Student: The target is a bacterial BON domain-containing protein.

Target sequence: MNNASDDSGTQNTGQSTMPTYQIRLQGHLSPQWTAWFEELTITSEANGVTVLTGPVVDQAALYGLLRKVRNLGMPLLSVMQIAGDAEDQ

Starting nanobody sequence: EVQLVESGGGLVQPGGSLRLSCAASGRSLSEDLMAWYRQAPGKGRELVAGIFLEFGPYYADSVKGRFTISRDNAKNTLYLQMNSLRPEDTAVYYCAATRLRDGVLSIADENAYDYWGQGTLVTVSS

Here is the predicted structure of the unmutated complex.
């Protein structure tokens, strides 16, 4: 049985969670580039995939981020919005 | 409306080369994700190569070093140069395209592509 929506008291119904995006690139990103993506977590997956994860406030910010990532010359595999919460199953 | 038409398939010996073309119409696809997929008999479609803006091209491991994807935005045409062909490259090759919408793009998710060509058959056999 879930709690009533307003019973969670600490959540404001009008506030949105800033979307979290994952950008997957083919290849290894040299550590010297990590400082260029200050608000993103950079991780590696198997098969040499680099994942940039973090909050992106809106679509304009996403395109700005993609322009920065594009300058790395690595192939783009995906851009995915991942849920900031688990309510969207 | 967007239409994609592949050409350049055919019969070729192992070790041979082919160049596929995908002519696009309806609008410029210079800002679309475009890809080549292939489907061998009895198998699902698989990604071969993809290109998006000035990002580096993507290649499936099975074709790296042998295939080259390129795009001529002035001609609105996508190409796949296939070298060192092997029998396992035998398939119908499809051109696909989609725009980045709502911040979502996935090169390897065939269900995410809005437009597909009819395919061109490549047969690699002695």
């Amino acid at each position: 049985m879930n709690n009533a929506s307003d019973d969670s008291g600490t959540q404001n119904t009008g506030q949105s969670t800033m979307p979290t995006y994952q950008i997957r690139l083919q290849g290894h990103l040299s550590p010297q580039w990590t400082a260029w993506f200050e608000e993103l977590t950079i991780t590696s997956e198997a098969n040499g995939v680099t994942v940039l994860t973090g909050p992106v406030v809106d679509q304009a910010a996403l395109y700005g981020l993609l322009r920065k990532v594009r300058n790395l010359g690595m192939p783009l595999l995906s851009v995915m919005q991942i849920a900031g919460d688990a309510e969207d199953q | 409306e967007v239409q994609l038409v592949e050409s350049g398939g055919g019969l070729v010996q192992p070790g041979g080369s082919l160049r596929l073309s995908c002519a696009a119409s309806g609008r410029s696809l210079s800002e679309d994700l475009m890809a080549w997929y292939r489907q061998a008999p009895g198998k699902g479609r698989e990604l071969v190569a993809g290109i998006f803006l000035e990002f580096g091209p993507y290649y499936a491991d099975s074709v790296k070093g042998r295939f080259t994807i390129s795009r001529d935005n002035a001609k609105n045409t996508l190409y796949l140069q296939m070298n060192s062909l092997r029998p396992e490259d035998t398939a119908v090759y499809y051109c696909a395209a989609t725009r980045l919408r709502d911040g979502v793009l996935s090169i390897a998710d065939e269900n995410a592509y809005d437009y597909w060509g009819q395919g061109t058959l490549v047969t690699v056999s002695s």

Tutor: All structures and binding effects here are model predictions, so experiments might show something different.

Student: What happens with Y58R, in the binder's CDR2 loop?

Tutor: It is predicted to impair binding. Y58 rests against the target's Q26 and L77, whereas the arginine candidate cannot be placed reliably. A flexible, charged chain may be a poor neighbour for that leucine.

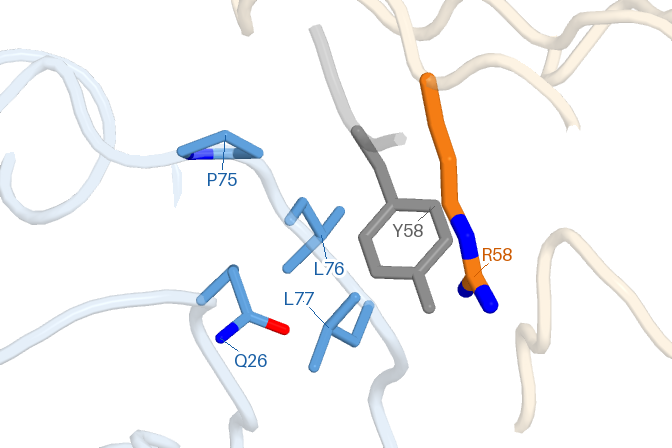
Y58R is shown with the old side chain gray, the new one orange, and target residues Q26, P75, L76 and L77 blue. Only one of the repeated predictions is pictured each time, with dashes for its possible hydrogen bonds; the description keeps to bonds found in a majority of the models.

Student: And L100K, in CDR3?

Tutor: This candidate is inferior by the score. L100 lies against Y63 on a target helix, and with lysine the binding arrangement becomes uncertain. Putting a charge into a hydrophobic contact is probably costly.

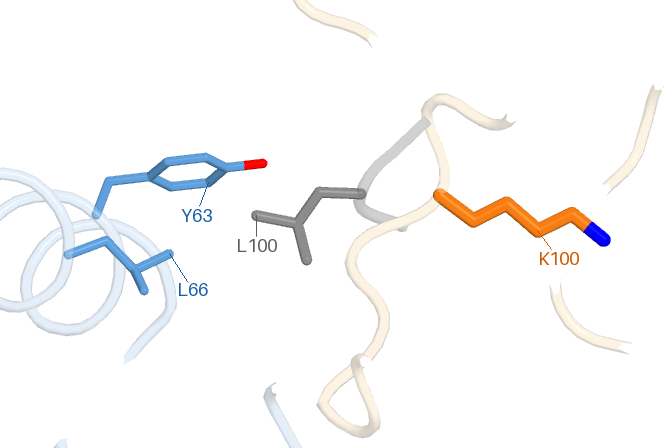
L100K is overlaid on the earlier design's pose, near target Y63 and L66.

Student: How does L53H, in CDR2, compare?

Tutor: It comes out about level, so the starting design remains the baseline, the best design so far. Leucine has no consistent target contact here and histidine only grazes the target's R70, so little changes at the interface.

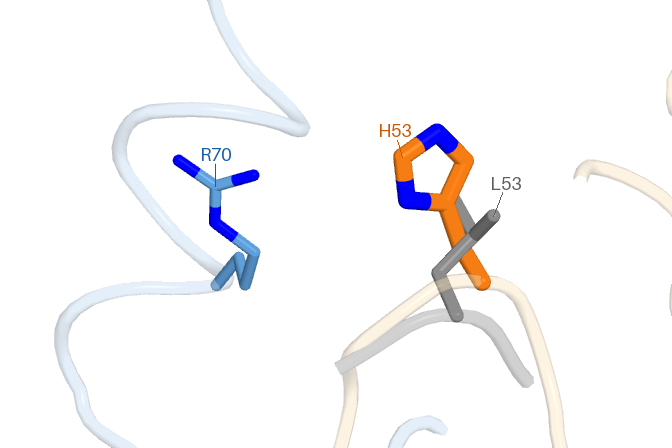
L53H appears beside target R70.

Student: What about a small polar residue, with Y58N?

Tutor: Predicted binding is about unchanged, and the swap is not kept. The ring's contacts with target Q26 and L77 give way to a hydrogen bond to the backbone of target L76, a residue that binder I107 now also meets. These gains may offset the loss.

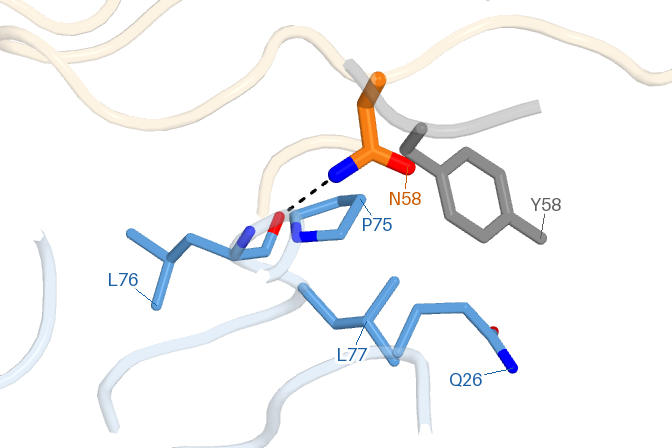
Y58N is shown with target Q26, P75, L76 and L77.

Student: What does S106R do in CDR3?

Tutor: It makes no real difference to the score. Serine skims the target's L77 and S78, while the longer arginine reaches M80 on the same strand. An added contact need not be a net gain, and serine stays.

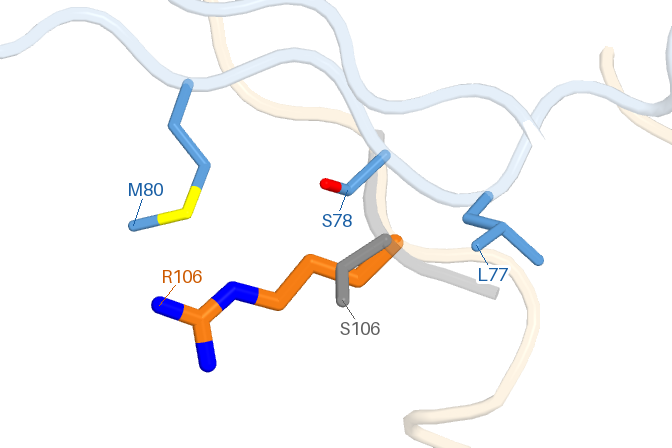
S106R is drawn alongside target L77, S78 and M80.

Student: And next door, L105N?

Tutor: That swap is predicted to impair binding. L105 forms a backbone-to-backbone hydrogen bond with target V79 and also nestles against it. Asparagine could in principle keep the bond, yet no dependable complex emerges, which suggests that the hydrophobic side chain matters.

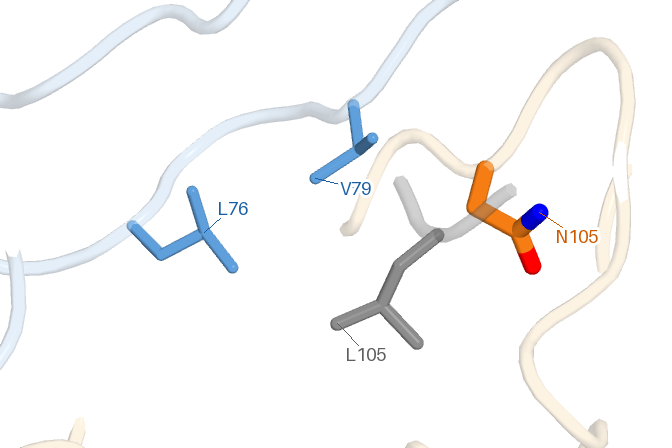
L105N appears with target L76 and V79.

Student: How does I107Y fare, further along CDR3?

Tutor: By the score, it is inferior. I107 pairs its backbone with that of target L77 and leans against the same residue. The tyrosine candidate has no trustworthy placement, perhaps because the ring is too bulky to let the backbones meet.

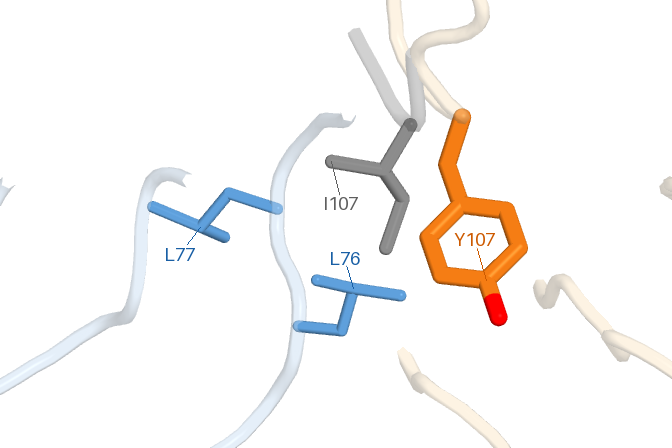
I107Y is shown beside target L76 and L77.

Student: What about Y58W/D102I, with one swap in CDR2 and one in CDR3?

Tutor: Together they are predicted to impair binding. In the baseline, Y58 meets target Q26 and L77, while D102 only brushes target Y21 and Q59. The candidate enlarges the ring and trades a negative charge for a hydrophobic group. Its position on the target is uncertain, and neither swap can take the blame alone.

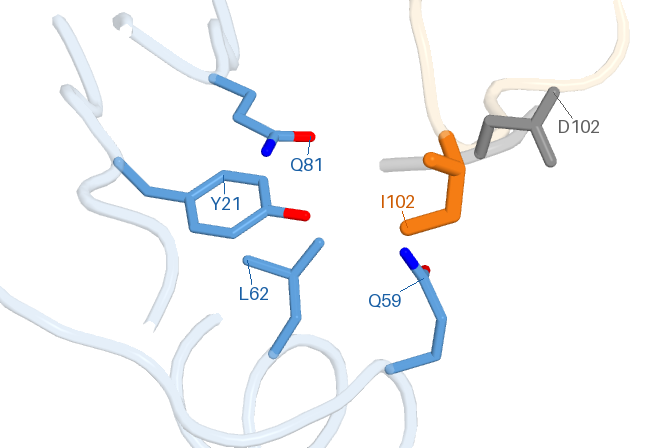
D102I is overlaid on the earlier design's pose, with target Y21, Q59, L62 and Q81.

Student: What if CDR2's glycine gains a side chain, with G56I?

Tutor: The result is inferior by the score. G56 makes only faint contact with the target loop from G73 to L76, and with isoleucine the complex is poorly defined. A side chain that branches right beside the backbone may be hard to accommodate there.

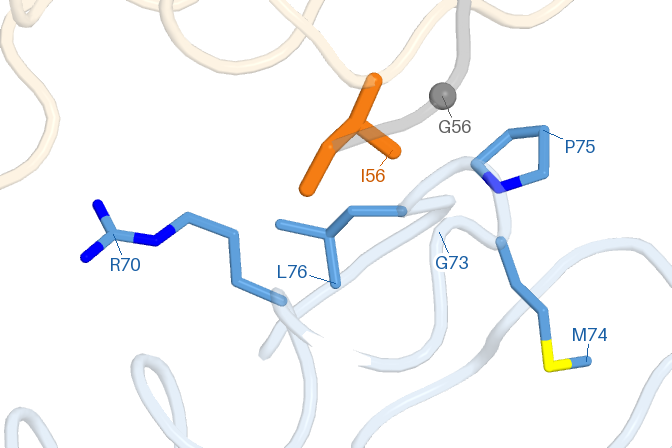
G56I is laid onto the earlier design's pose, near target R70 and G73 through L76.

Student: And G103Y, in CDR3?

Tutor: It roughly ties with the baseline and is not carried forward. Glycine lightly touches target Y21, Q59, L62, V79 and M80. Tyrosine settles against target Y21, D58, Q59 and L62 and hydrogen-bonds to the Q59 backbone. The contacts do not explain why this brings no gain.

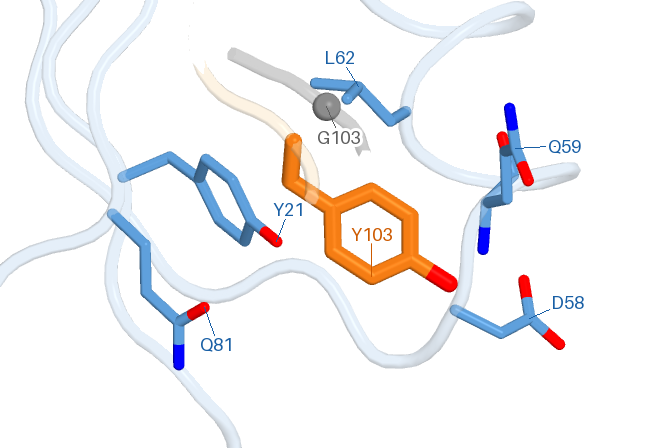
G103Y is drawn among target Y21, D58, Q59, L62 and Q81.

Student: How does L105T turn out?

Tutor: It is predicted to impair binding. Leucine's backbone bond and nonpolar contact with target V79 give way to an uncertain arrangement. Threonine, like asparagine, is smaller and more polar, which strengthens the inference that this position needs hydrophobic bulk.

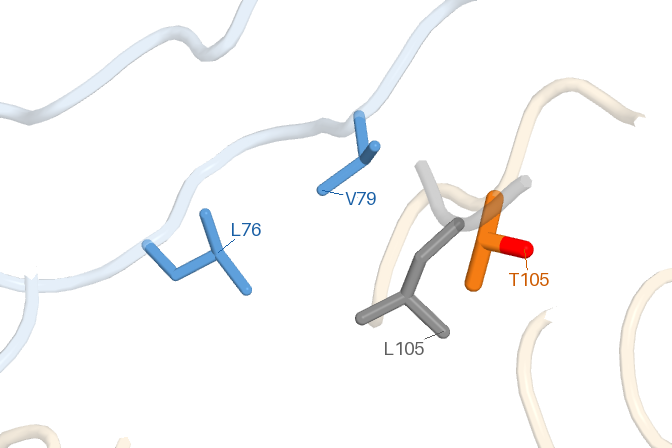
L105T appears next to target L76 and V79.

Student: What comes of F55W/G103E?

Tutor: That pair is inferior by the score. F55, in CDR2, sits among the target's helix residues L66, V69 and R70 and its loop residue L76, while G103 has only glancing contacts, including target V79 and M80. The candidate cannot be positioned with confidence. The larger ring, the new charge or both could be responsible.

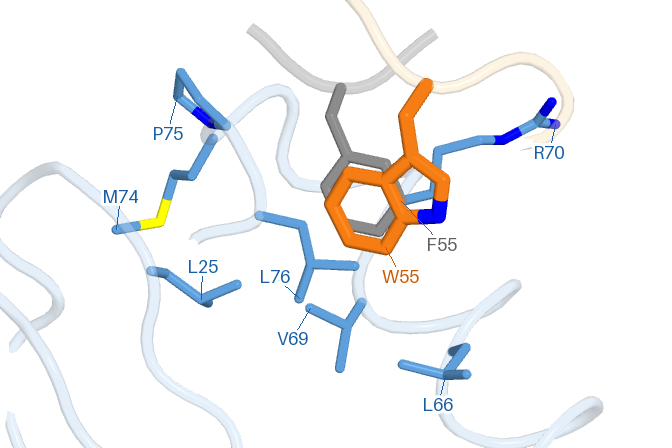
F55W is shown with target residues including L66, V69, R70 and L76.

Student: And L100M/I107P, both in CDR3?

Tutor: This combination is predicted to impair binding. The baseline has L100 against target Y63 and I107 bonded to target L77, but the candidate yields no reliable complex. Proline lacks a backbone NH and could disrupt the pairing, though its effect cannot be separated from methionine's.

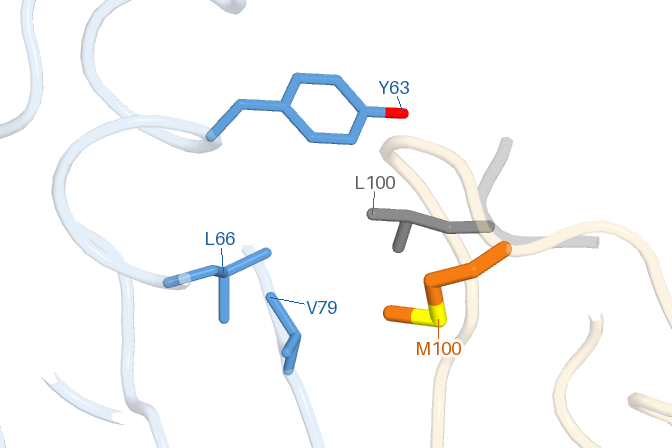
L100M is overlaid on the earlier design's pose, with target Y63, L66 and V79.

Student: What does G56H do?

Tutor: It is predicted to improve binding, and becomes the baseline. Where glycine only skimmed the target loop, histidine rests against target G73. Since isoleucine is unfavorable here, shape seems to count: a flat ring that branches further from the backbone may lie more easily along this loop.

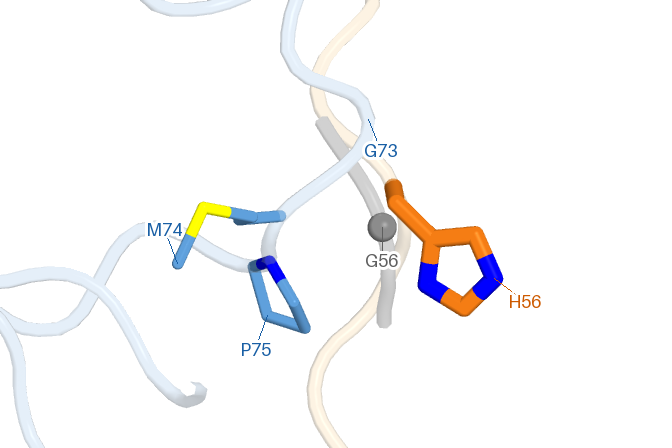
G56H appears beside target G73, M74 and P75.

Student: With H56 in place, how does Y58W do alone?

Tutor: The score is about the same, so tyrosine stays. Y58 now meets target Q26, P75 and L77, and tryptophan keeps P75 and L77. Binder L100 also gains contact with target L62 and a backbone hydrogen bond to target Q59. The tie casts suspicion on D102I in the earlier pair, although the baseline has changed since then.

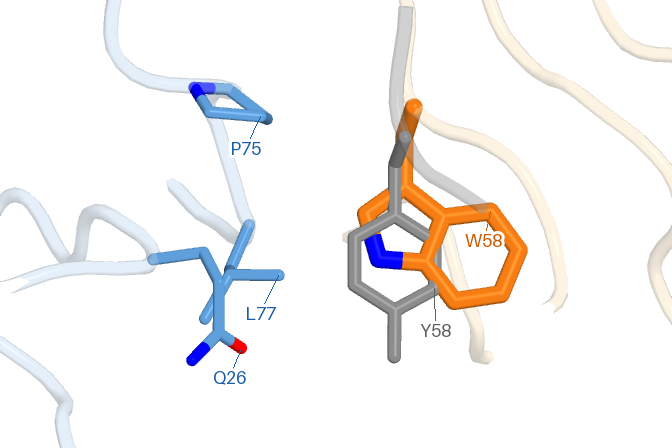
Y58W is drawn with target Q26, P75 and L77.

Student: What about F55M/I107V?

Tutor: This candidate is superior by the score, and both swaps are carried forward. M55 keeps phenylalanine's target partners, L66, V69, R70 and L76. V107 keeps the backbone bond and contact with target L77, while binder Y58 loses touch with target Q26. Flexible methionine or smaller valine may fit more comfortably, but the contacts do not show why the pair helps or which swap matters.

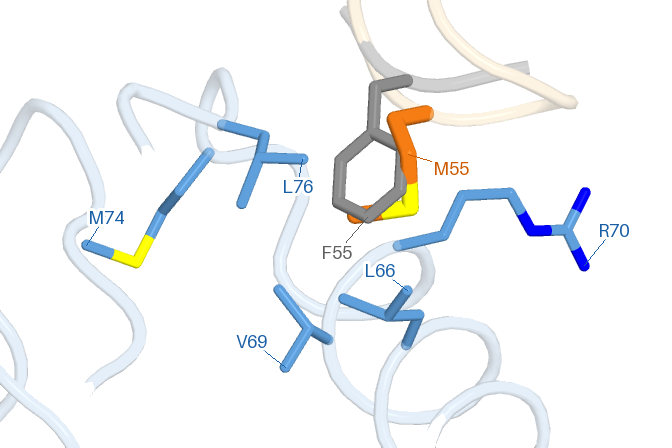
F55M is shown among target L66, V69, R70, M74 and L76.

Student: How does V104Y, in CDR3, compare with that baseline?

Tutor: It is predicted to improve binding, so it joins the baseline. Valine only brushes target V79, M80 and Q81, whereas tyrosine lies against M80. Aromatic rings pair well with methionine's polarizable sulfur, which may explain the gain.

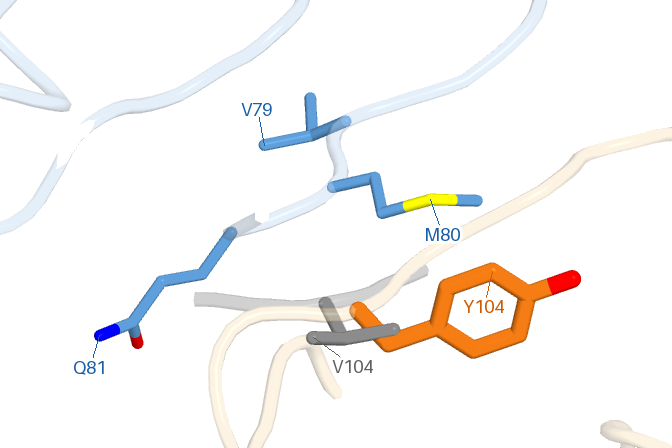
V104Y appears alongside target V79, M80 and Q81.

Student: And removing a charge with D102N?

Tutor: Predicted binding hardly moves, and aspartate is retained. D102 has no persistent target contact in this baseline, and asparagine merely grazes A86 and D88 near the target's C-terminus. The charge appears to matter little.

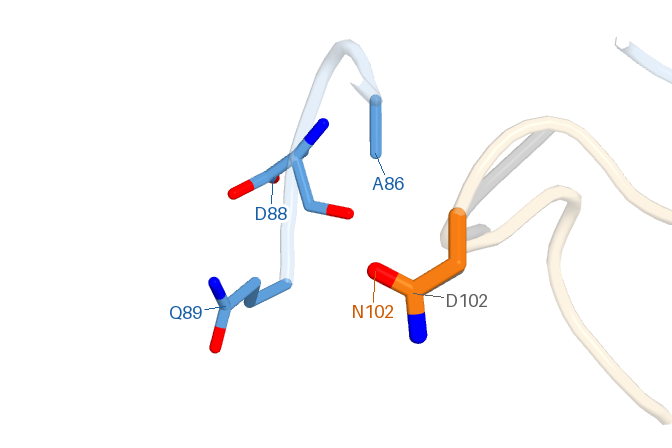
D102N is drawn near target A86, D88 and Q89.

Student: What happens with M55W?

Tutor: It is far inferior by the score, so methionine stays. Tryptophan keeps the contacts with target L66, V69, R70 and L76 and also reaches target L25, while binder E54 gains a salt bridge with target R70. Those additions do not account for the large drop. One possibility is that the rigid double ring crowds a site that accommodates methionine or phenylalanine.

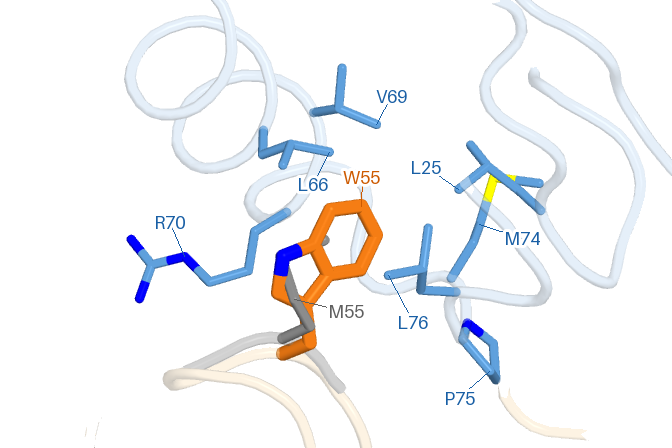
M55W is shown with target residues including L25, L66, V69, R70 and L76.

Student: Which design is best overall?

Tutor: The one carrying F55M/G56H/V104Y/I107V. It is far superior to the start by the score, and its interface is predicted with moderate confidence.

Final sequence: EVQLVESGGGLVQPGGSLRLSCAASGRSLSEDLMAWYRQAPGKGRELVAGIFLEMHPYYADSVKGRFTISRDNAKNTLYLQMNSLRPEDTAVYYCAATRLRDGYLSVADENAYDYWGQGTLVTVSS

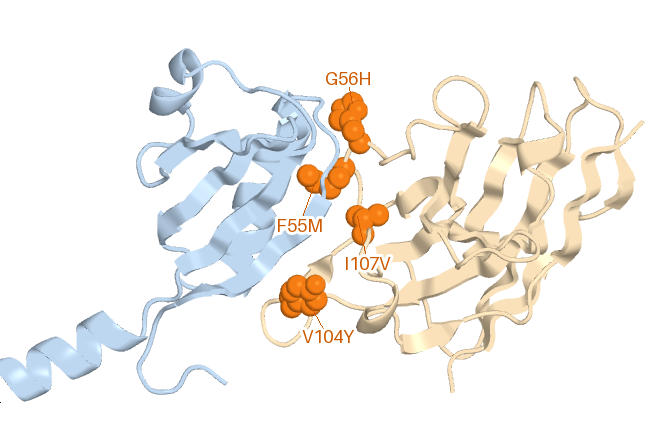
The whole final complex shows the target in pale blue and the binder in pale orange, with side chains that differ from the start as orange spheres.

Student: So what does this target want from a binder?

Tutor: The predictions favor a CDR3 that runs along the target's strand, with binder G103, L105 and V107 forming backbone hydrogen bonds to target Q81, V79 and L77, respectively. On the binder, they favor leucine at 105, a compact hydrophobic residue at 107, tyrosine at 104 against target M80, and leucine at 100 against target Y63.

In CDR2, they favor a moderately sized hydrophobic residue at 55, between the target's helix and L76, though methionine's advantage over phenylalanine is seen only together with V107. Histidine suits binder position 56, against target G73 and P75. Around these, binder F52 meets target L76, L53 meets Y63, E54 meets R70, and Y58 meets P75 and L77.

The predictions argue against tryptophan at binder position 55, isoleucine at 56, arginine at 58, lysine at 100, small polar residues at 105 and tyrosine at 107. Overall, they seem to reward side chains that fit around the backbone pairing, while extra contacts alone are no guarantee of better predicted binding.